Mutating a nanobody against an Imm33 domain protein

The surface covered by our binder was a patch of strands, loops and a little helix, where hydrophobic and aromatic side chains lay among acidic ones. It belonged to a bacterial immunity protein containing an Imm33 domain. Every structure and binding effect here was computed, and none was measured.

The target sequence was: MSKKFKLRADEIKDVAKGCGGCIATDMITVHGKKVGYMYRDEPRNDMDSGWCFMWGKESEKYMDDPSNHEIYDVNTIANYSPDIVEFLDAPYGSAFERNAEGKLVEIDD

The starting nanobody was: QVQLQESGGGLVQPGGSLRLSCAASGSVSSFLFTGWYRQPPGKQREWVATIIVIGIASYADSVKGRFAISRDNAKNTVYLQMNDLKPEDTAVYYCNALKLKRLSWGQGTQVTVSS

Numbering runs sequentially along each chain, with no antibody scheme. Mutations were always in the binder, and each trial built on the running best.

Trial 1. Relative to the running best, still the starting design, L32F with I54F and L103F was predicted to bind far worse. The original residues, one in each CDR, had rested on target I23 and C52, H69 and I71, and Y39 and D109, respectively. With the phenylalanines, no reliable complex emerged. The rings may have been too bulky, but we could not apportion blame.

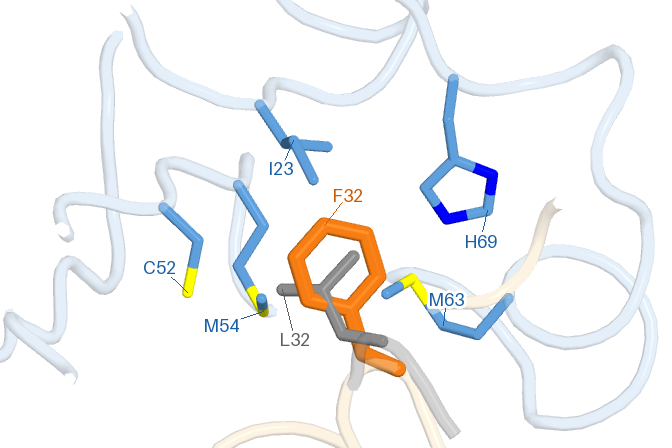
L32F near target I23, C52 and H69, with the old side chain gray, the new one orange and target residues blue. Dashes in these pictures mark polar contacts in a single prediction; a bond that most other predictions lack is treated as absent in the text.

Trial 2. Predicted binding after I52P, I54V and S58L was far worse than that of the running best. In CDR2, I52 had packed against target I23, R44 and I71, I54 against H69 and I71, and S58 against R44. The variant's position was uncertain. Proline may have distorted the backbone, though any of the three could have mattered.

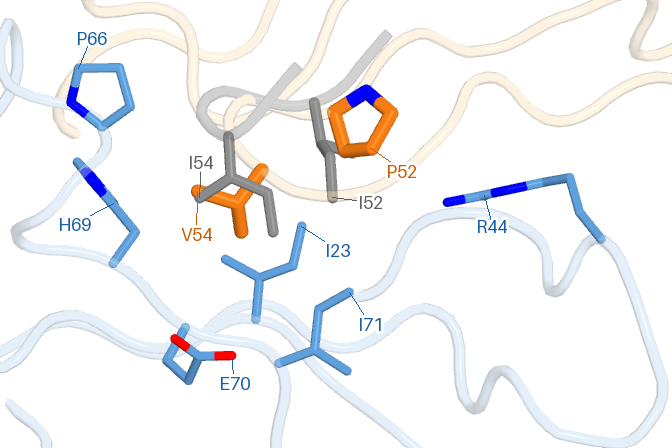
I52P and I54V near target I23, R44, H69 and I71.

Trial 3. Variant I52Y was classed as affinity-lowering in the prediction, and could not be placed with confidence. Tyrosine's large, polar-tipped ring probably fitted poorly where isoleucine had nestled among target I23, R44 and I71.

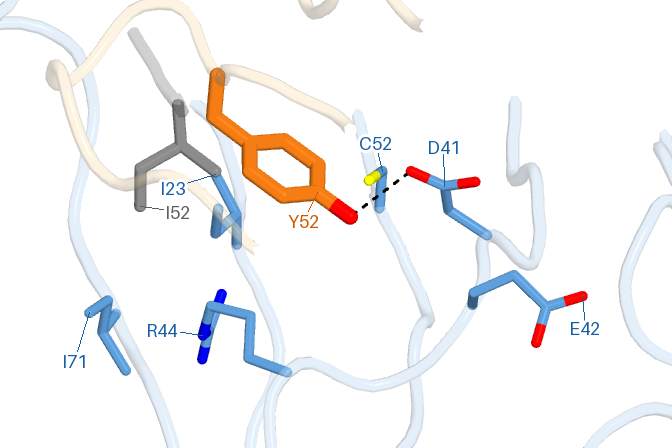
I52Y near target I23, R44 and I71.

Trial 4. For S29R, F33V and S58H, the computed call was far worse. Binder S29 had hydrogen-bonded to target D64, F33 had lain against Y39, D41 and C52, and S58 had met R44. No dependable binding mode remained. Losing the phenylalanine ring was one plausible cause, and enlarging the serines another.

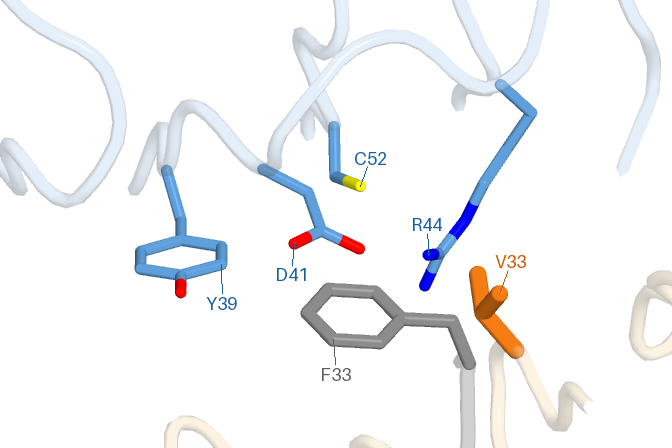
F33V near target Y39, D41 and C52.

Trial 5. Compared with the running best, S27K with S29N and V53W was expected to bind far worse. Binder S27 had only grazed target E60 and D64, S29 had bonded to D64, and V53 had leaned on H69. Despite adding positive charge near those acids, the variant found no convincing placement, leaving the cause open.

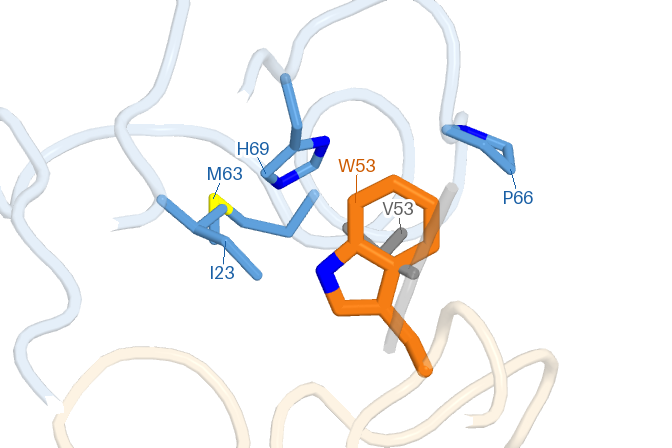
V53W near target M63, P66 and H69.

Trial 6. Modelled binding after L103F alone fell far below that of the running best. Leucine had packed against target Y39 and D109, whereas phenylalanine gave no trustworthy complex, suggesting little room for a ring. This mutation could by itself have accounted for trial 1.

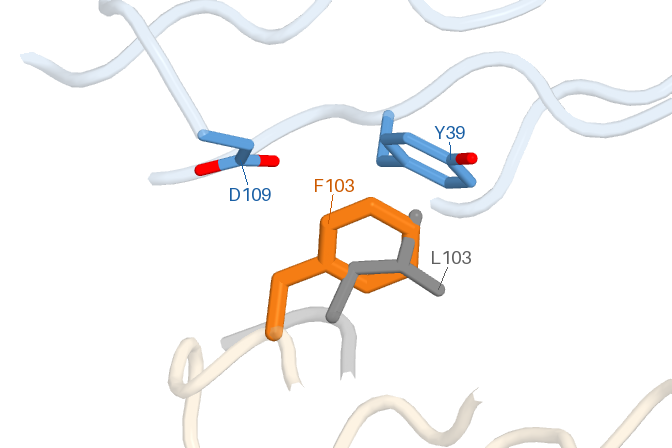
L103F near target Y39 and D109.

Trial 7. The variant with V53I and L103V was predicted to be affinity-enhancing, and became the running best. Binder I53 stayed on target H69, while V103 kept Y39 and D109 and added a backbone hydrogen bond to D109. Elsewhere, binder L32 reached H69 and L98 left Y39. The shorter valine may have let CDR3 settle closer, but the two mutations shared the credit.

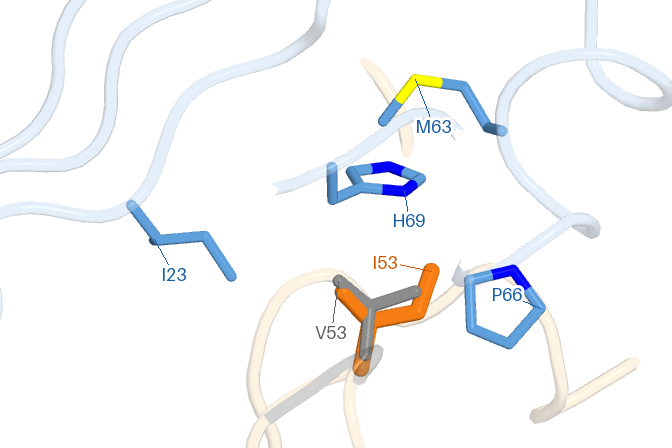
V53I near target M63, P66 and H69.

Trial 8. For S30D with S58V, the predicted verdict was far worse. Binder S30 had sat against target M63 and D64, hydrogen-bonding to D64 through the backbone, and S58 had touched R44. The new arrangement was unresolved. Aspartate beside D64 would invite repulsion, although the lost hydroxyl at 58 might also have contributed.

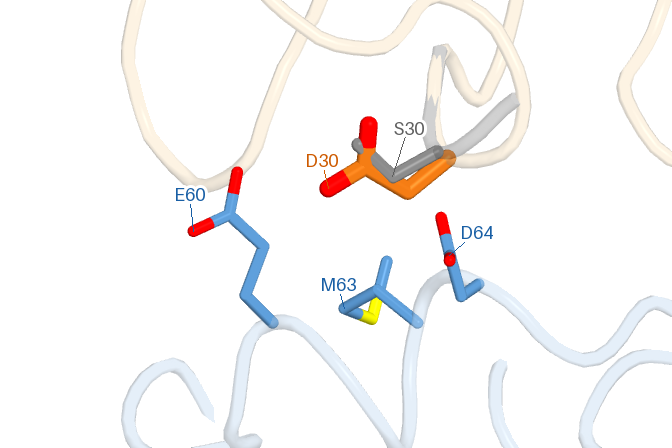
S30D near target E60, M63 and D64.

Trial 9. Against the running best, L32Y with L100P was expected to bind far worse. Binder L32 had contacted target I23, C52 and H69, while L100 had merely brushed the area around M54 and M63. The variant did not dock convincingly. Crowding by tyrosine or a proline kink in CDR3 could explain that.

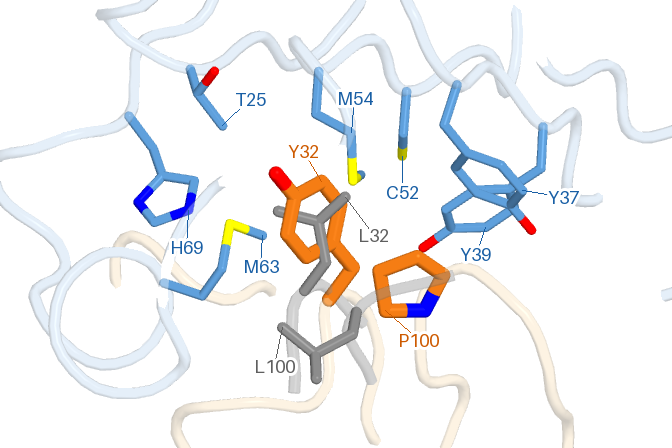
L32Y and L100P near target Y37, C52, M54, M63 and H69.

Trial 10. Predicted binding after L32M was better than that of the running best, so we carried it forward. Leucine had touched target I23, C52 and H69, and methionine touched I23 and A24. That exchange did not itself explain the gain, but a flexible, unbranched chain may have fitted this hydrophobic spot more easily than leucine or a ring.

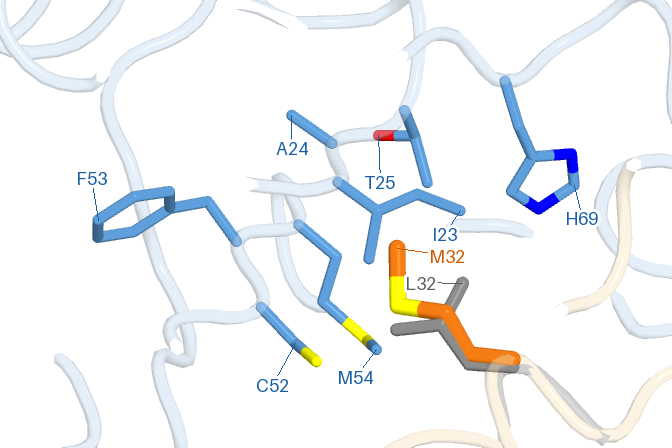
L32M near target I23, A24, C52 and H69.

Trial 11. The combination of I54V, L98S and K99R was computed to be strongly affinity-lowering. Binder I54 had covered target H69 and I71, L98 had packed on Y37, C52 and M54, and K99 had formed a salt bridge with E60. No credible complex resulted. Arginine preserved the charge, so lost hydrophobic bulk seemed a likelier, though unproven, cause.

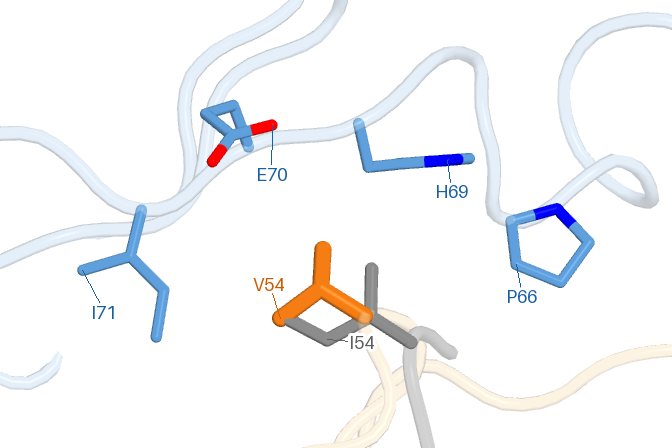
I54V near target H69 and I71.

Trial 12. For S29D, S30E and F33Y, the modelled call was far worse, with no secure placement. Both serines had bonded to target D64, and acids there would probably be repelled. The hydroxyl added to binder F33, which had packed on target Y39, D41 and C52, was not tested separately.

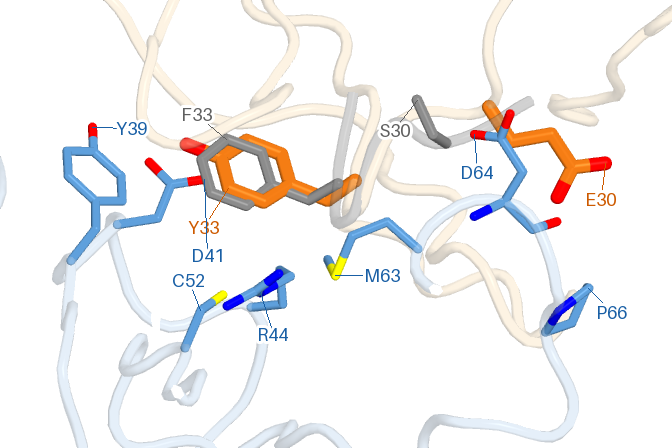
F33Y and S30E near target Y39, D41, C52, M63 and D64.

Trial 13. Relative to the running best, V28I was predicted to bind worse. Neither side chain made lasting contact with the target, so the contacts offered no explanation.

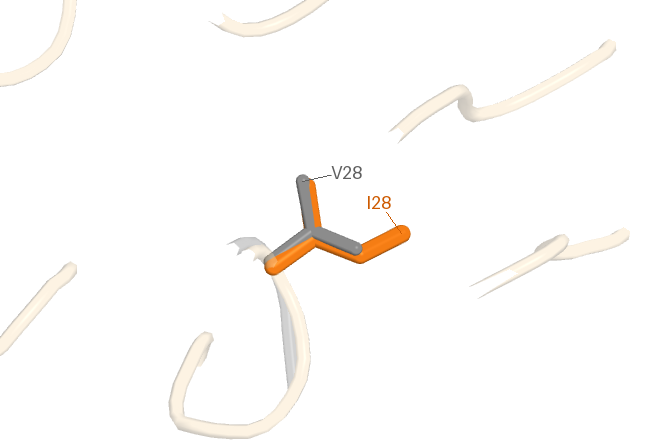
V28I, with no target residue close enough to be drawn.

Trial 14. Expected binding after F33L and I56M was weaker than that of the running best. Binder L33 kept target D41 and C52 but lost Y39, while M56 packed on I71, which isoleucine had only skimmed. We inferred that the added contact did not make up for the ring, although neither mutation was isolated.

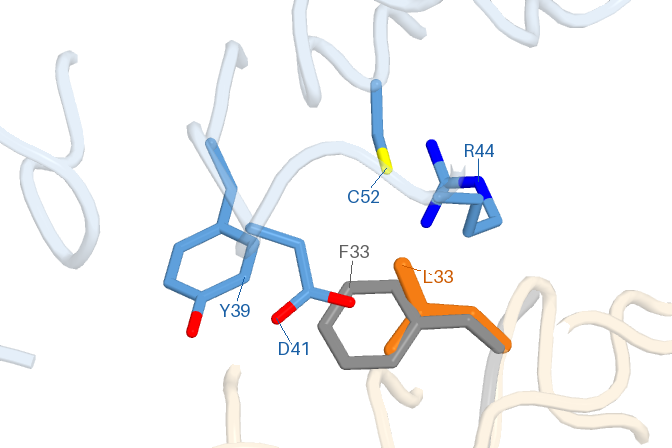
F33L near target Y39, D41 and C52.

Trial 15. The variant with F31M, K101Y and R102S came out as affinity-enhancing in the prediction, and became the running best. Binder Y101 gave up lysine's contact and salt bridge with target E97, kept Y37 and G56, and gained M54. It also hydrogen-bonded to the backbone of K57 and E58, and to the E58 side chain. Binder S102 bonded to target D109, which arginine had scarcely reached. Position 31 still made no steady contact, and binder L100 slipped off target M63. The new hydrogen bonds plausibly drove this joint gain.

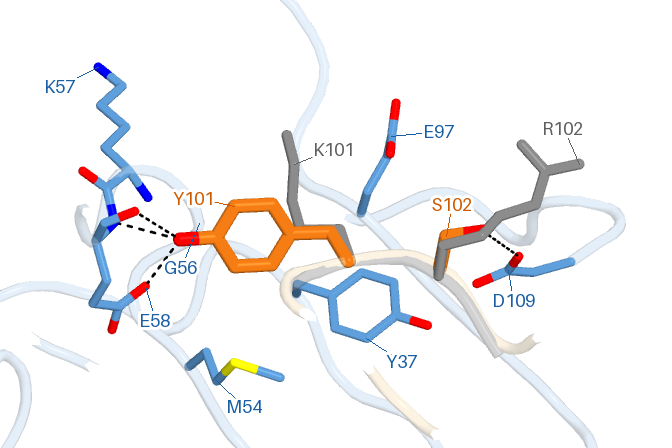
K101Y and R102S near target Y37, M54, K57, E58 and D109.

Trial 16. For S58T with Y101K, the computed call was far worse. Binder T58 still met target R44. Lysine regained the E97 salt bridge but lost M54 and the hydrogen bonds to K57 and E58, and binder S30 lost its backbone bond to D64. This supported tyrosine at 101, though threonine may have shared the blame.

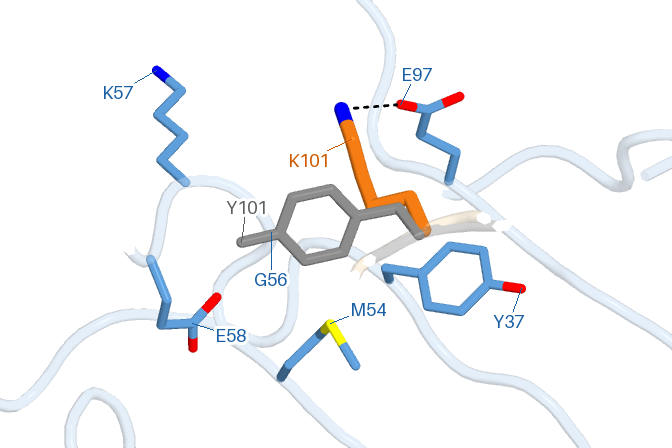
Y101K near target Y37, M54, K57, E58 and E97.

The best design overall came from trial 15 and carried F31M, L32M, V53I, K101Y, R102S and L103V. Its interface was modelled with confidence, and it was predicted to bind far better than the start.

Its sequence was: QVQLQESGGGLVQPGGSLRLSCAASGSVSSMMFTGWYRQPPGKQREWVATIIIIGIASYADSVKGRFAISRDNAKNTVYLQMNDLKPEDTAVYYCNALKLYSVSWGQGTQVTVSS

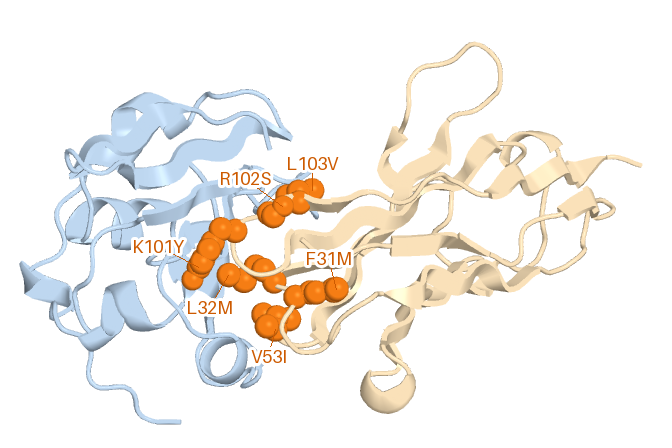
The final complex, with the target pale blue, the binder pale orange and side chains that differ from the start as orange spheres.

So what did this target want? The predictions favored a closely fitted hydrophobic center: flexible methionine at binder 32 against target I23, C52, M54 and H69, phenylalanine at 33 against Y39, and leucine at 98 against Y37 and M54. Isoleucines at binder 52 to 54 covered target I23, H69 and I71, and a compact valine at 103 met Y39. Binder W47, T50 and S58 lay against target R44, and the binder's own Y37 bonded to target D41.

Around that center, the predictions favored partners for the target's acids: serines at binder 29 and 30 for D64, lysine at 99 for E60, tyrosine at 101 for E58 and its loop, and serine at 102 for D109. They argued most directly against tyrosine at 52, phenylalanine at 103 and isoleucine at 28. Acids at 29 or 30, rings at 32, smaller residues at 33, 54 or 98, prolines in the loops and replacements for S58 also looked best avoided, though that evidence came only from combined mutations.